Client: The target is T/G mismatch-specific endonuclease from Pseudomonadota.

Target sequence: MAAIRSRDTKPELIIRKGLHAQGFRFRLQGRDLPGRPDLVFPKYHALLWVHGCFWHGHSCPLFHWPKSREDFWRAKIGRNQERDAATWAAARAAGWRCGVIWECALKGRGRLSPGHDIDSLACWLSSDAVEFCIEGQWIDNAAYPPA

Starting antibody Fv, numbered sequentially along each chain: VH: EVQLVESGGGLIQPGGSLRLSCVVSGFTISKNDVSWIRQAPGKGLEWVSVIYDRGNIDYADSVKGRFTISRDSSQNTLYLQMNSLRAEDTAVYYCARDDTKQPAWGQGTLVTVSS VL: DIQMTQSPSPLSASVGDRVTITCQASQDIDKKLNWYQQKPGKAPKLLIHDASTLQAGVPSRFSGSGSGTDFTFTISSLQPEDIATYYCQQNDSDPLTFGGGTKVEIK

The predicted pose of the binder on its target:
């Protein structure tokens, strides 16, 4: 199982510090919102999730199906993916702008250049665009981003 | 010169309603984040509500569902409609420009909720 | 919500004393902390923003320091006109929250 080491900088902290440096404010948890987003931006009417690539089954090189207990893990990650989709749909139906930043955009070989993730997020927040998704980029024939 | 002037405070019975006004000069209300902040007698400061320059609104949990913030850009005025008032709503209510470097505050208006 | 714990409260000191007020945030707020002064019957006045940056016209005897969760506000030499209640306020995350205040009195 490819897990994030406990001493690594958590993706959420990277995003928080970057947004603070650009002067944004947010709430850290939406207790009363669909799916309890990681960040809430009331000023921009926007929600953000920071997804770990393993736990949410992202189609990127950071995700590998565990070699043991395959049926268990496929069921568990499949339920997470279904929950992610339902959560997104519920938030959108409630009128929220919705964004996701995948772990692979922030860490690892496919991570985007320094500050690019934060600049893209800030641009989206300040825009009228309803949805936002940013993922890592891979050059050496990984199946990412999908066609 | 930036000025914010609150009015509409007074004595009201529990369950009653009151509407506060804040007339702003020296900046355009619709181009700024503007807030209500209150201070119970002898107590600290508590944020109540904000209307952002984009028009989005947020409330403290203690007032959500009972208070409504609004603005009138043509009169450069911020409002707070307070319904279902409780004794714990007794406070001086300030309106403020919510700016991290150049906040501006009014002098406040007293709301007393008492039997 | 981010809780701000402020101490001491109250505080008595003599003219010329060094006064120190501390503020602790319930989570990391970086340097997103303000210090306000409120005199009796008046609205709060911002003295310091971003933990350590003095507002224009604020006397140099006022200072602030800290980051993360622990912050300090200092009056290097207390003057009679400094009698007031001092509040810390975080602006890292909504809702914006204030410390409980420190009433500074001359003994």

Consultant: Every structure and effect discussed here is predicted, and none is measured.

Client: Does the VH D33Y variant bind the target less well than the starting design?

Consultant: Yes, it is predicted to bind less well. VH Asp33, in CDR-H1, forms a salt bridge with target Lys43. Tyrosine replaces that negative charge with a bulky ring, and the variant cannot be placed reliably on the target. Losing the charge pair is a plausible cause. Asp33 stays.

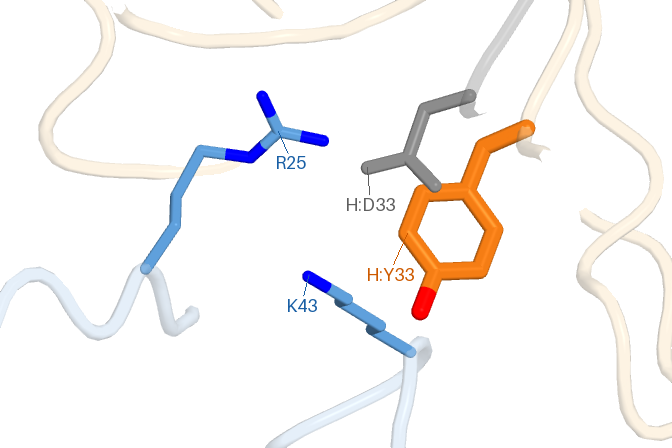
VH D33Y near target Arg25 and Lys43, with the old side chain gray, the new one orange and target residues blue. Each close-up shows one of several predicted models, with close polar atoms joined by dashes; the text goes by what most predictions agree on, which may be fewer bonds.

Client: Is VH Y52R deleterious to binding?

Consultant: Yes, it is predicted to be. VH Tyr52, in CDR-H2, rests against target Pro42 and Lys43. The arginine variant has no dependable modelled arrangement, so I can only infer that trading a flat ring for a positive charge beside a lysine is unfavorable. The starting design remains the parent.

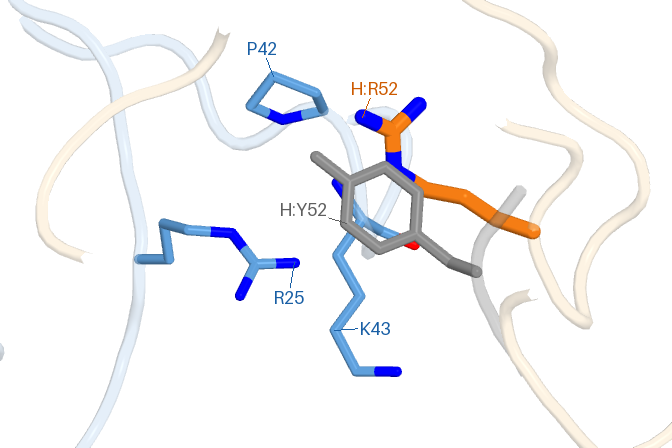
VH Y52R with target Arg25, Pro42 and Lys43.

Client: Is VH Y52F likely to make the antibody stickier toward the target?

Consultant: Yes, it is predicted to be stickier. Phenylalanine lies against target Pro42 and Lys43 just as tyrosine does, while VL Asp94 and VL Leu96 lose packing against target Arg27 and Arg25, respectively. Those contacts don't explain the gain. Perhaps the tyrosine hydroxyl is partly shielded from water without a hydrogen bond to compensate. VH Y52F is carried forward.

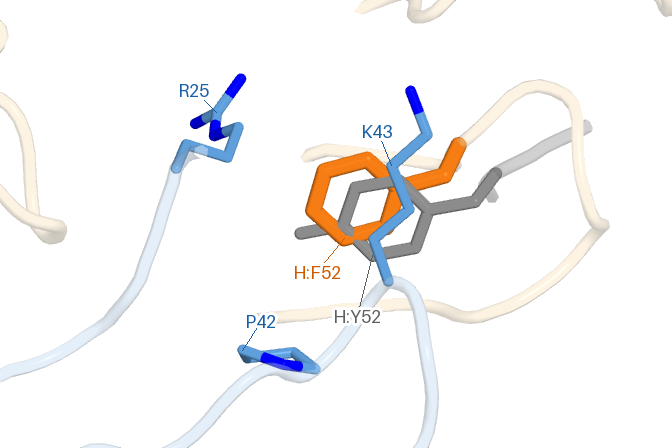
VH Y52F with target Arg25, Pro42 and Lys43.

Client: Does VH T100K help or hurt?

Consultant: It helps, according to the prediction. VH Thr100, in CDR-H3, has no consistent contact with the target, whereas the longer lysine just reaches target His20 and Phe24. VH Asp33 also gains a salt bridge with target Arg25. Since the lysine's own contacts are so light, the benefit may be indirect. The mutation joins VH Y52F in the parent.

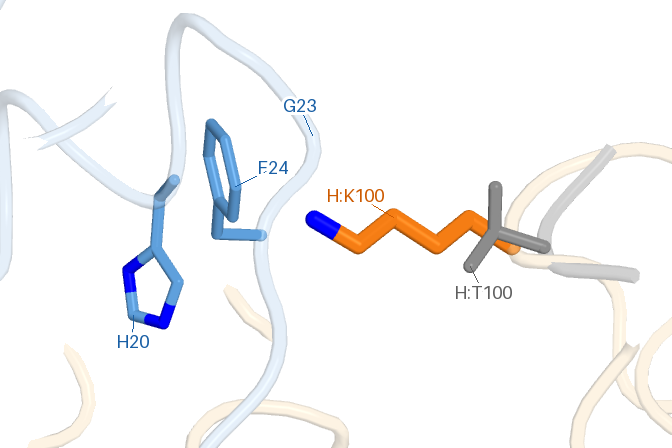
VH T100K with target His20, Gly23 and Phe24.

Client: How's binding affected by VL N91S?

Consultant: Predicted binding hardly changes. VL Asn91, in CDR-L3, makes no lasting target contact, and serine only grazes target His20. Neither small polar side chain seems to contribute much, and the parent keeps asparagine.

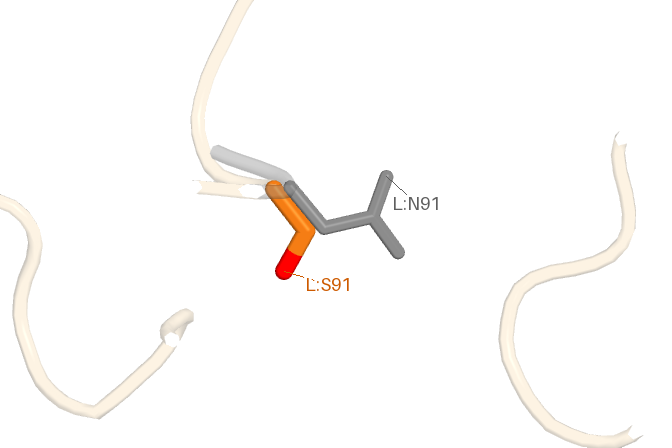
VL N91S, with no target residue near enough to be drawn.

Client: Can you tell me how binding shifts, if at all, with VL L96V?

Consultant: Computed binding shifts downward. Leucine and valine at this CDR-L3 position both just brush target Arg25. Elsewhere, that arginine loses its salt bridge with VH Asp33 and the packing it has with VH Phe52 in the current parent. VH Arg54 gives up packing against target Lys43, gains a hydrogen bond to the target Ser127 backbone and nears the similarly charged target Arg97. The shorter, beta-branched valine may disturb how the neighboring loops sit. Leu96 stays.

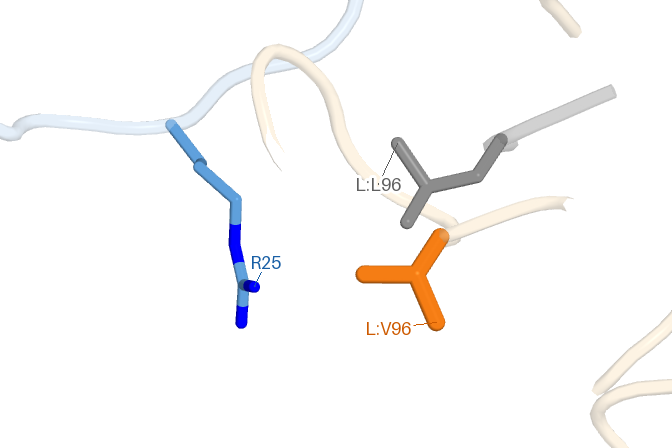
VL L96V with target Arg25.

Client: Does the VL S93Q variant bind less well than the parent?

Consultant: Yes, far less well in the prediction. VL Ser93, in CDR-L3, nestles against target Phe26 and Leu28. Glutamine only skims those residues, along with target His20 and Arg25, and the antibody shifts on the target. VH Asp33 and Phe52 lose their contacts with target Arg25, and VH Tyr59 loses its backbone hydrogen bond to target Arg27. The site probably has too little room for a long side chain, and serine is retained.

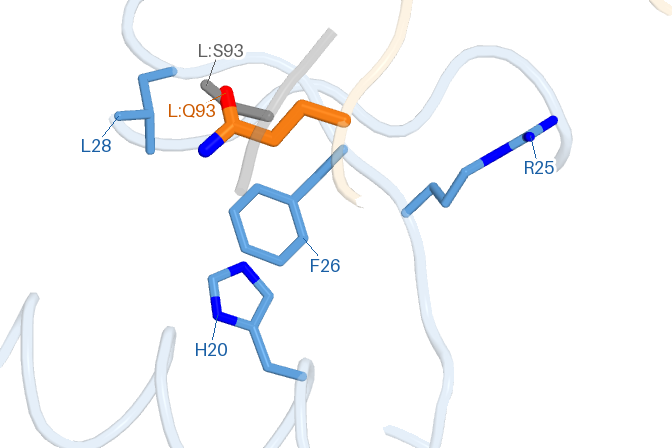
VL S93Q with target His20, Arg25, Phe26 and Leu28.

Client: Is VH F52W deleterious to binding?

Consultant: Yes, it is predicted to be strongly deleterious. VH Phe52 lies against target Arg25, Pro42 and Lys43, while tryptophan keeps only the latter two. The salt bridge from VH Asp33 to target Arg25 disappears, as does the packing of VH Asp58 against target Pro42. New contacts from VL Ser93 and Asp94 apparently don't compensate. I infer that the double ring is too large to seat well. Phe52 stays.

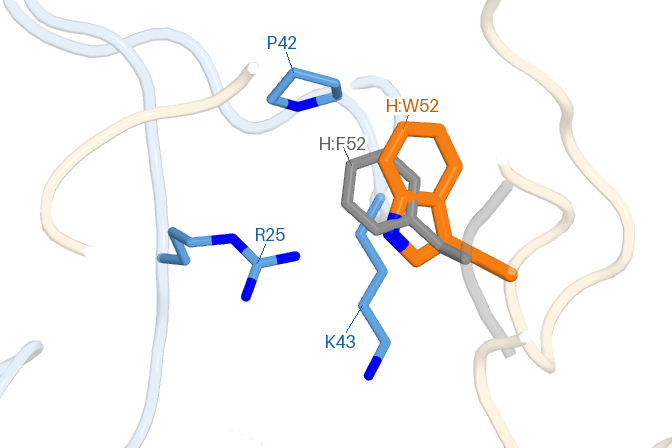
VH F52W with target Arg25, Pro42 and Lys43.

Client: Is VH F52E likely to make the antibody stickier?

Consultant: No, it is expected to be much less sticky. An acid might seem suited to target Arg25 and Lys43, but it removes the ring that lies against them and Pro42, and no trustworthy placement emerges. Arginine and lysine have long hydrocarbon stems, and this position seems to need nonpolar contact more than a complementary charge. The parent is unchanged.

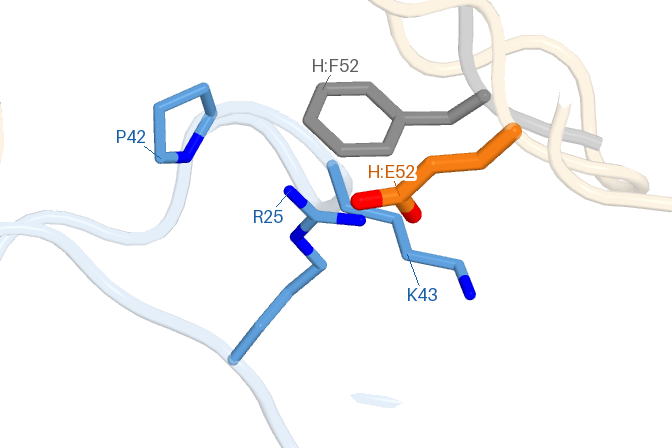
VH F52E, laid onto the parent's pose, with target Arg25, Pro42 and Lys43.

Client: Does VL D92Y help or hurt?

Consultant: It helps predicted binding. VL Asp92, in CDR-L3, has a salt bridge with target Arg16 and a backbone hydrogen bond to target His20. Tyrosine gives up the bridge, keeps the hydrogen bond and spreads across target Arg16, His20 and Leu28. VL Asp30 also gains a salt bridge with target Lys17. Broad ring packing plausibly outweighs the lost charge pair. The bridge from VH Asp33 to target Arg25 goes here too, so its loss alone need not spell a poorer design. VL D92Y is carried forward.

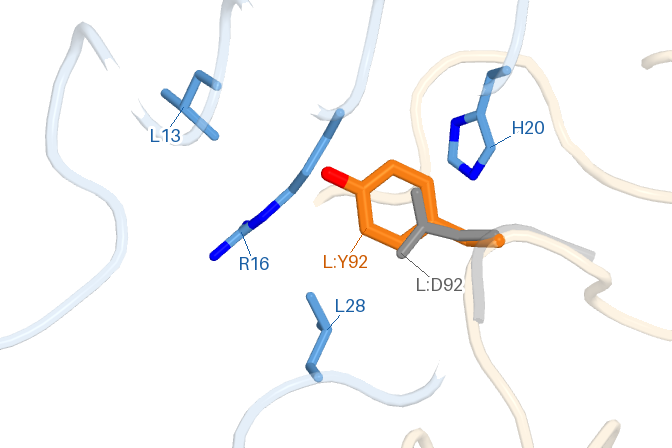
VL D92Y with target Leu13, Arg16, His20 and Leu28.

Client: How's binding affected by VL P95D?

Consultant: Very negatively, as modelled. VL Pro95, in CDR-L3, makes only glancing contact with target Arg27, and aspartate does likewise, forming no salt bridge. Elsewhere, VH Phe52 loses target Arg25, and VH Asp53 and Arg54 lose their contacts with target Lys43, with Arg54 engaging target Ser126, Ser127 and Asp128 instead. Proline restricts the backbone, so it may hold a loop shape on which the wider interface depends. It stays.

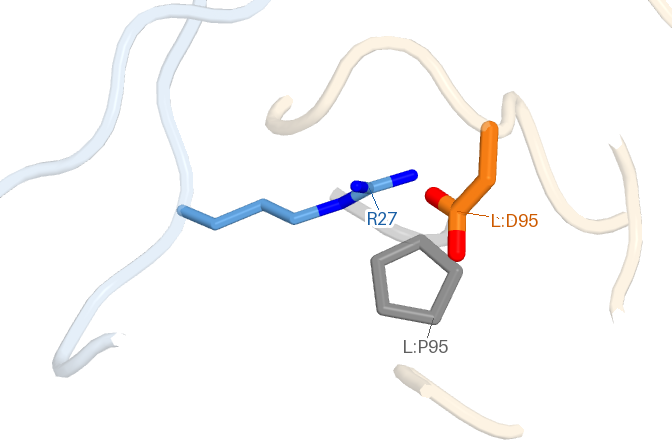
VL P95D with target Arg27.

Client: Could you tell me how binding shifts, if at all, with VH F52Y?

Consultant: It shifts downward in the prediction. The restored tyrosine keeps target Pro42 and Lys43 but lacks phenylalanine's packing against target Arg25, which VL Leu96 now contacts more closely. Phenylalanine thus beats tyrosine in two different backgrounds, supporting the idea that the hydroxyl is unwelcome here. The parent keeps Phe52.

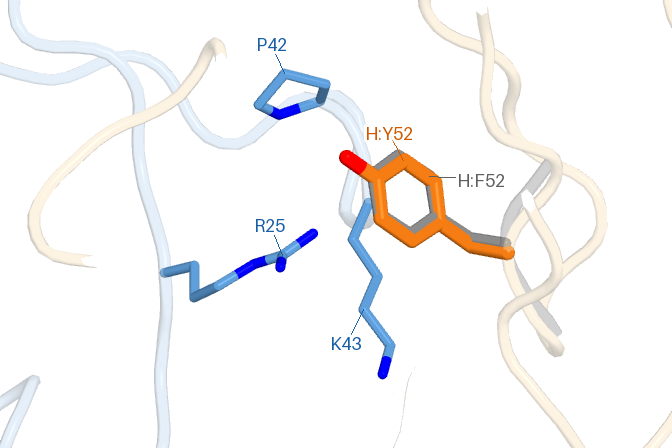
VH F52Y with target Arg25, Pro42 and Lys43.

Client: Does the VL D94Q variant bind less well than the parent?

Consultant: Yes, its predicted binding is far weaker. VL Asp94, in CDR-L3, forms a salt bridge with target Arg25, shares a backbone hydrogen bond with target Phe26, and sits against Phe26 and Arg27. Neutral glutamine keeps the backbone bond and the Arg27 packing but loses the rest. VH contacts with target Arg25 and Lys43 also fall away. A new hydrogen bond from VL Asn91 to that arginine seems a poor substitute for the charge pair. Asp94 stays.

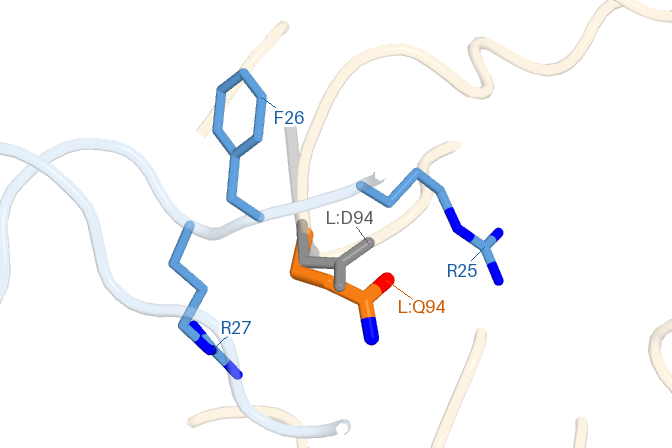
VL D94Q with target Arg25, Phe26 and Arg27.

Client: Is VL L96D deleterious to binding?

Consultant: No, it is predicted to be about neutral. Like leucine, aspartate only brushes target Arg25. VH Asp33 regains its bridge to that arginine and VL Ser93 gains a hydrogen bond to the target Leu28 backbone, while VH Tyr59 loses its bond to target Arg27. These changes may cancel. Since valine hurts, albeit in an earlier parent, shape may matter more here than hydrophobicity. Leu96 is retained.

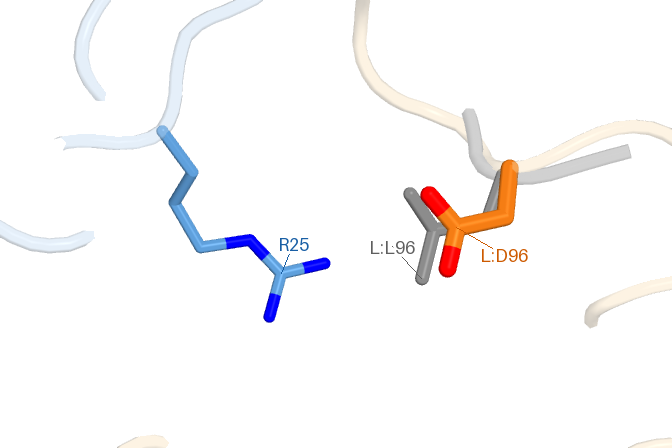
VL L96D with target Arg25.

Client: Which design comes out best overall?

Consultant: The one combining VH Y52F, VH T100K and VL D92Y. It is predicted to bind far better than the starting design, and its interface is modelled with confidence.

Final sequence: VH: EVQLVESGGGLIQPGGSLRLSCVVSGFTISKNDVSWIRQAPGKGLEWVSVIFDRGNIDYADSVKGRFTISRDSSQNTLYLQMNSLRAEDTAVYYCARDDKKQPAWGQGTLVTVSS VL: DIQMTQSPSPLSASVGDRVTITCQASQDIDKKLNWYQQKPGKAPKLLIHDASTLQAGVPSRFSGSGSGTDFTFTISSLQPEDIATYYCQQNYSDPLTFGGGTKVEIK

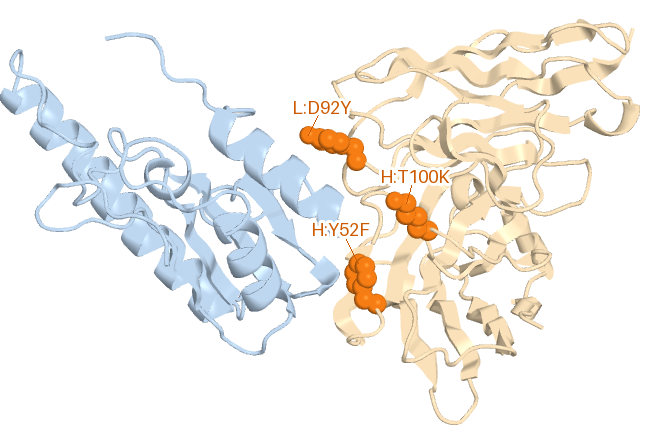
The whole final complex, with the target pale blue, the antibody pale orange and side chains that differ from the start as orange spheres.

Client: What does this target want from a binder?

Consultant: The predictions favor acids paired with its basic residues: VH Asp33 and Asp53 with target Lys43, VH Asp58 with target Arg27, VH Asp98 and VL Asp94 with target Arg25, and VL Asp30 with target Lys17. Of these, only VH Asp33 and VL Asp94 are probed by mutation.

They also favor well-fitted rings, with phenylalanine at VH 52 against target Arg25, Pro42 and Lys43, and tyrosine at VL 92 across target Arg16, His20 and Leu28. Lysine is preferred at VH 100, compact serine at VL 93 and proline at VL 95.

They argue against a hydroxyl, a larger ring or either charge at VH 52, tyrosine at VH 33, glutamine at VL 93 or 94, and valine at VL 96. Nor do they reward adding an acid merely because an arginine is nearby, which is neutral at VL 96 and very costly at VH 52 and VL 95.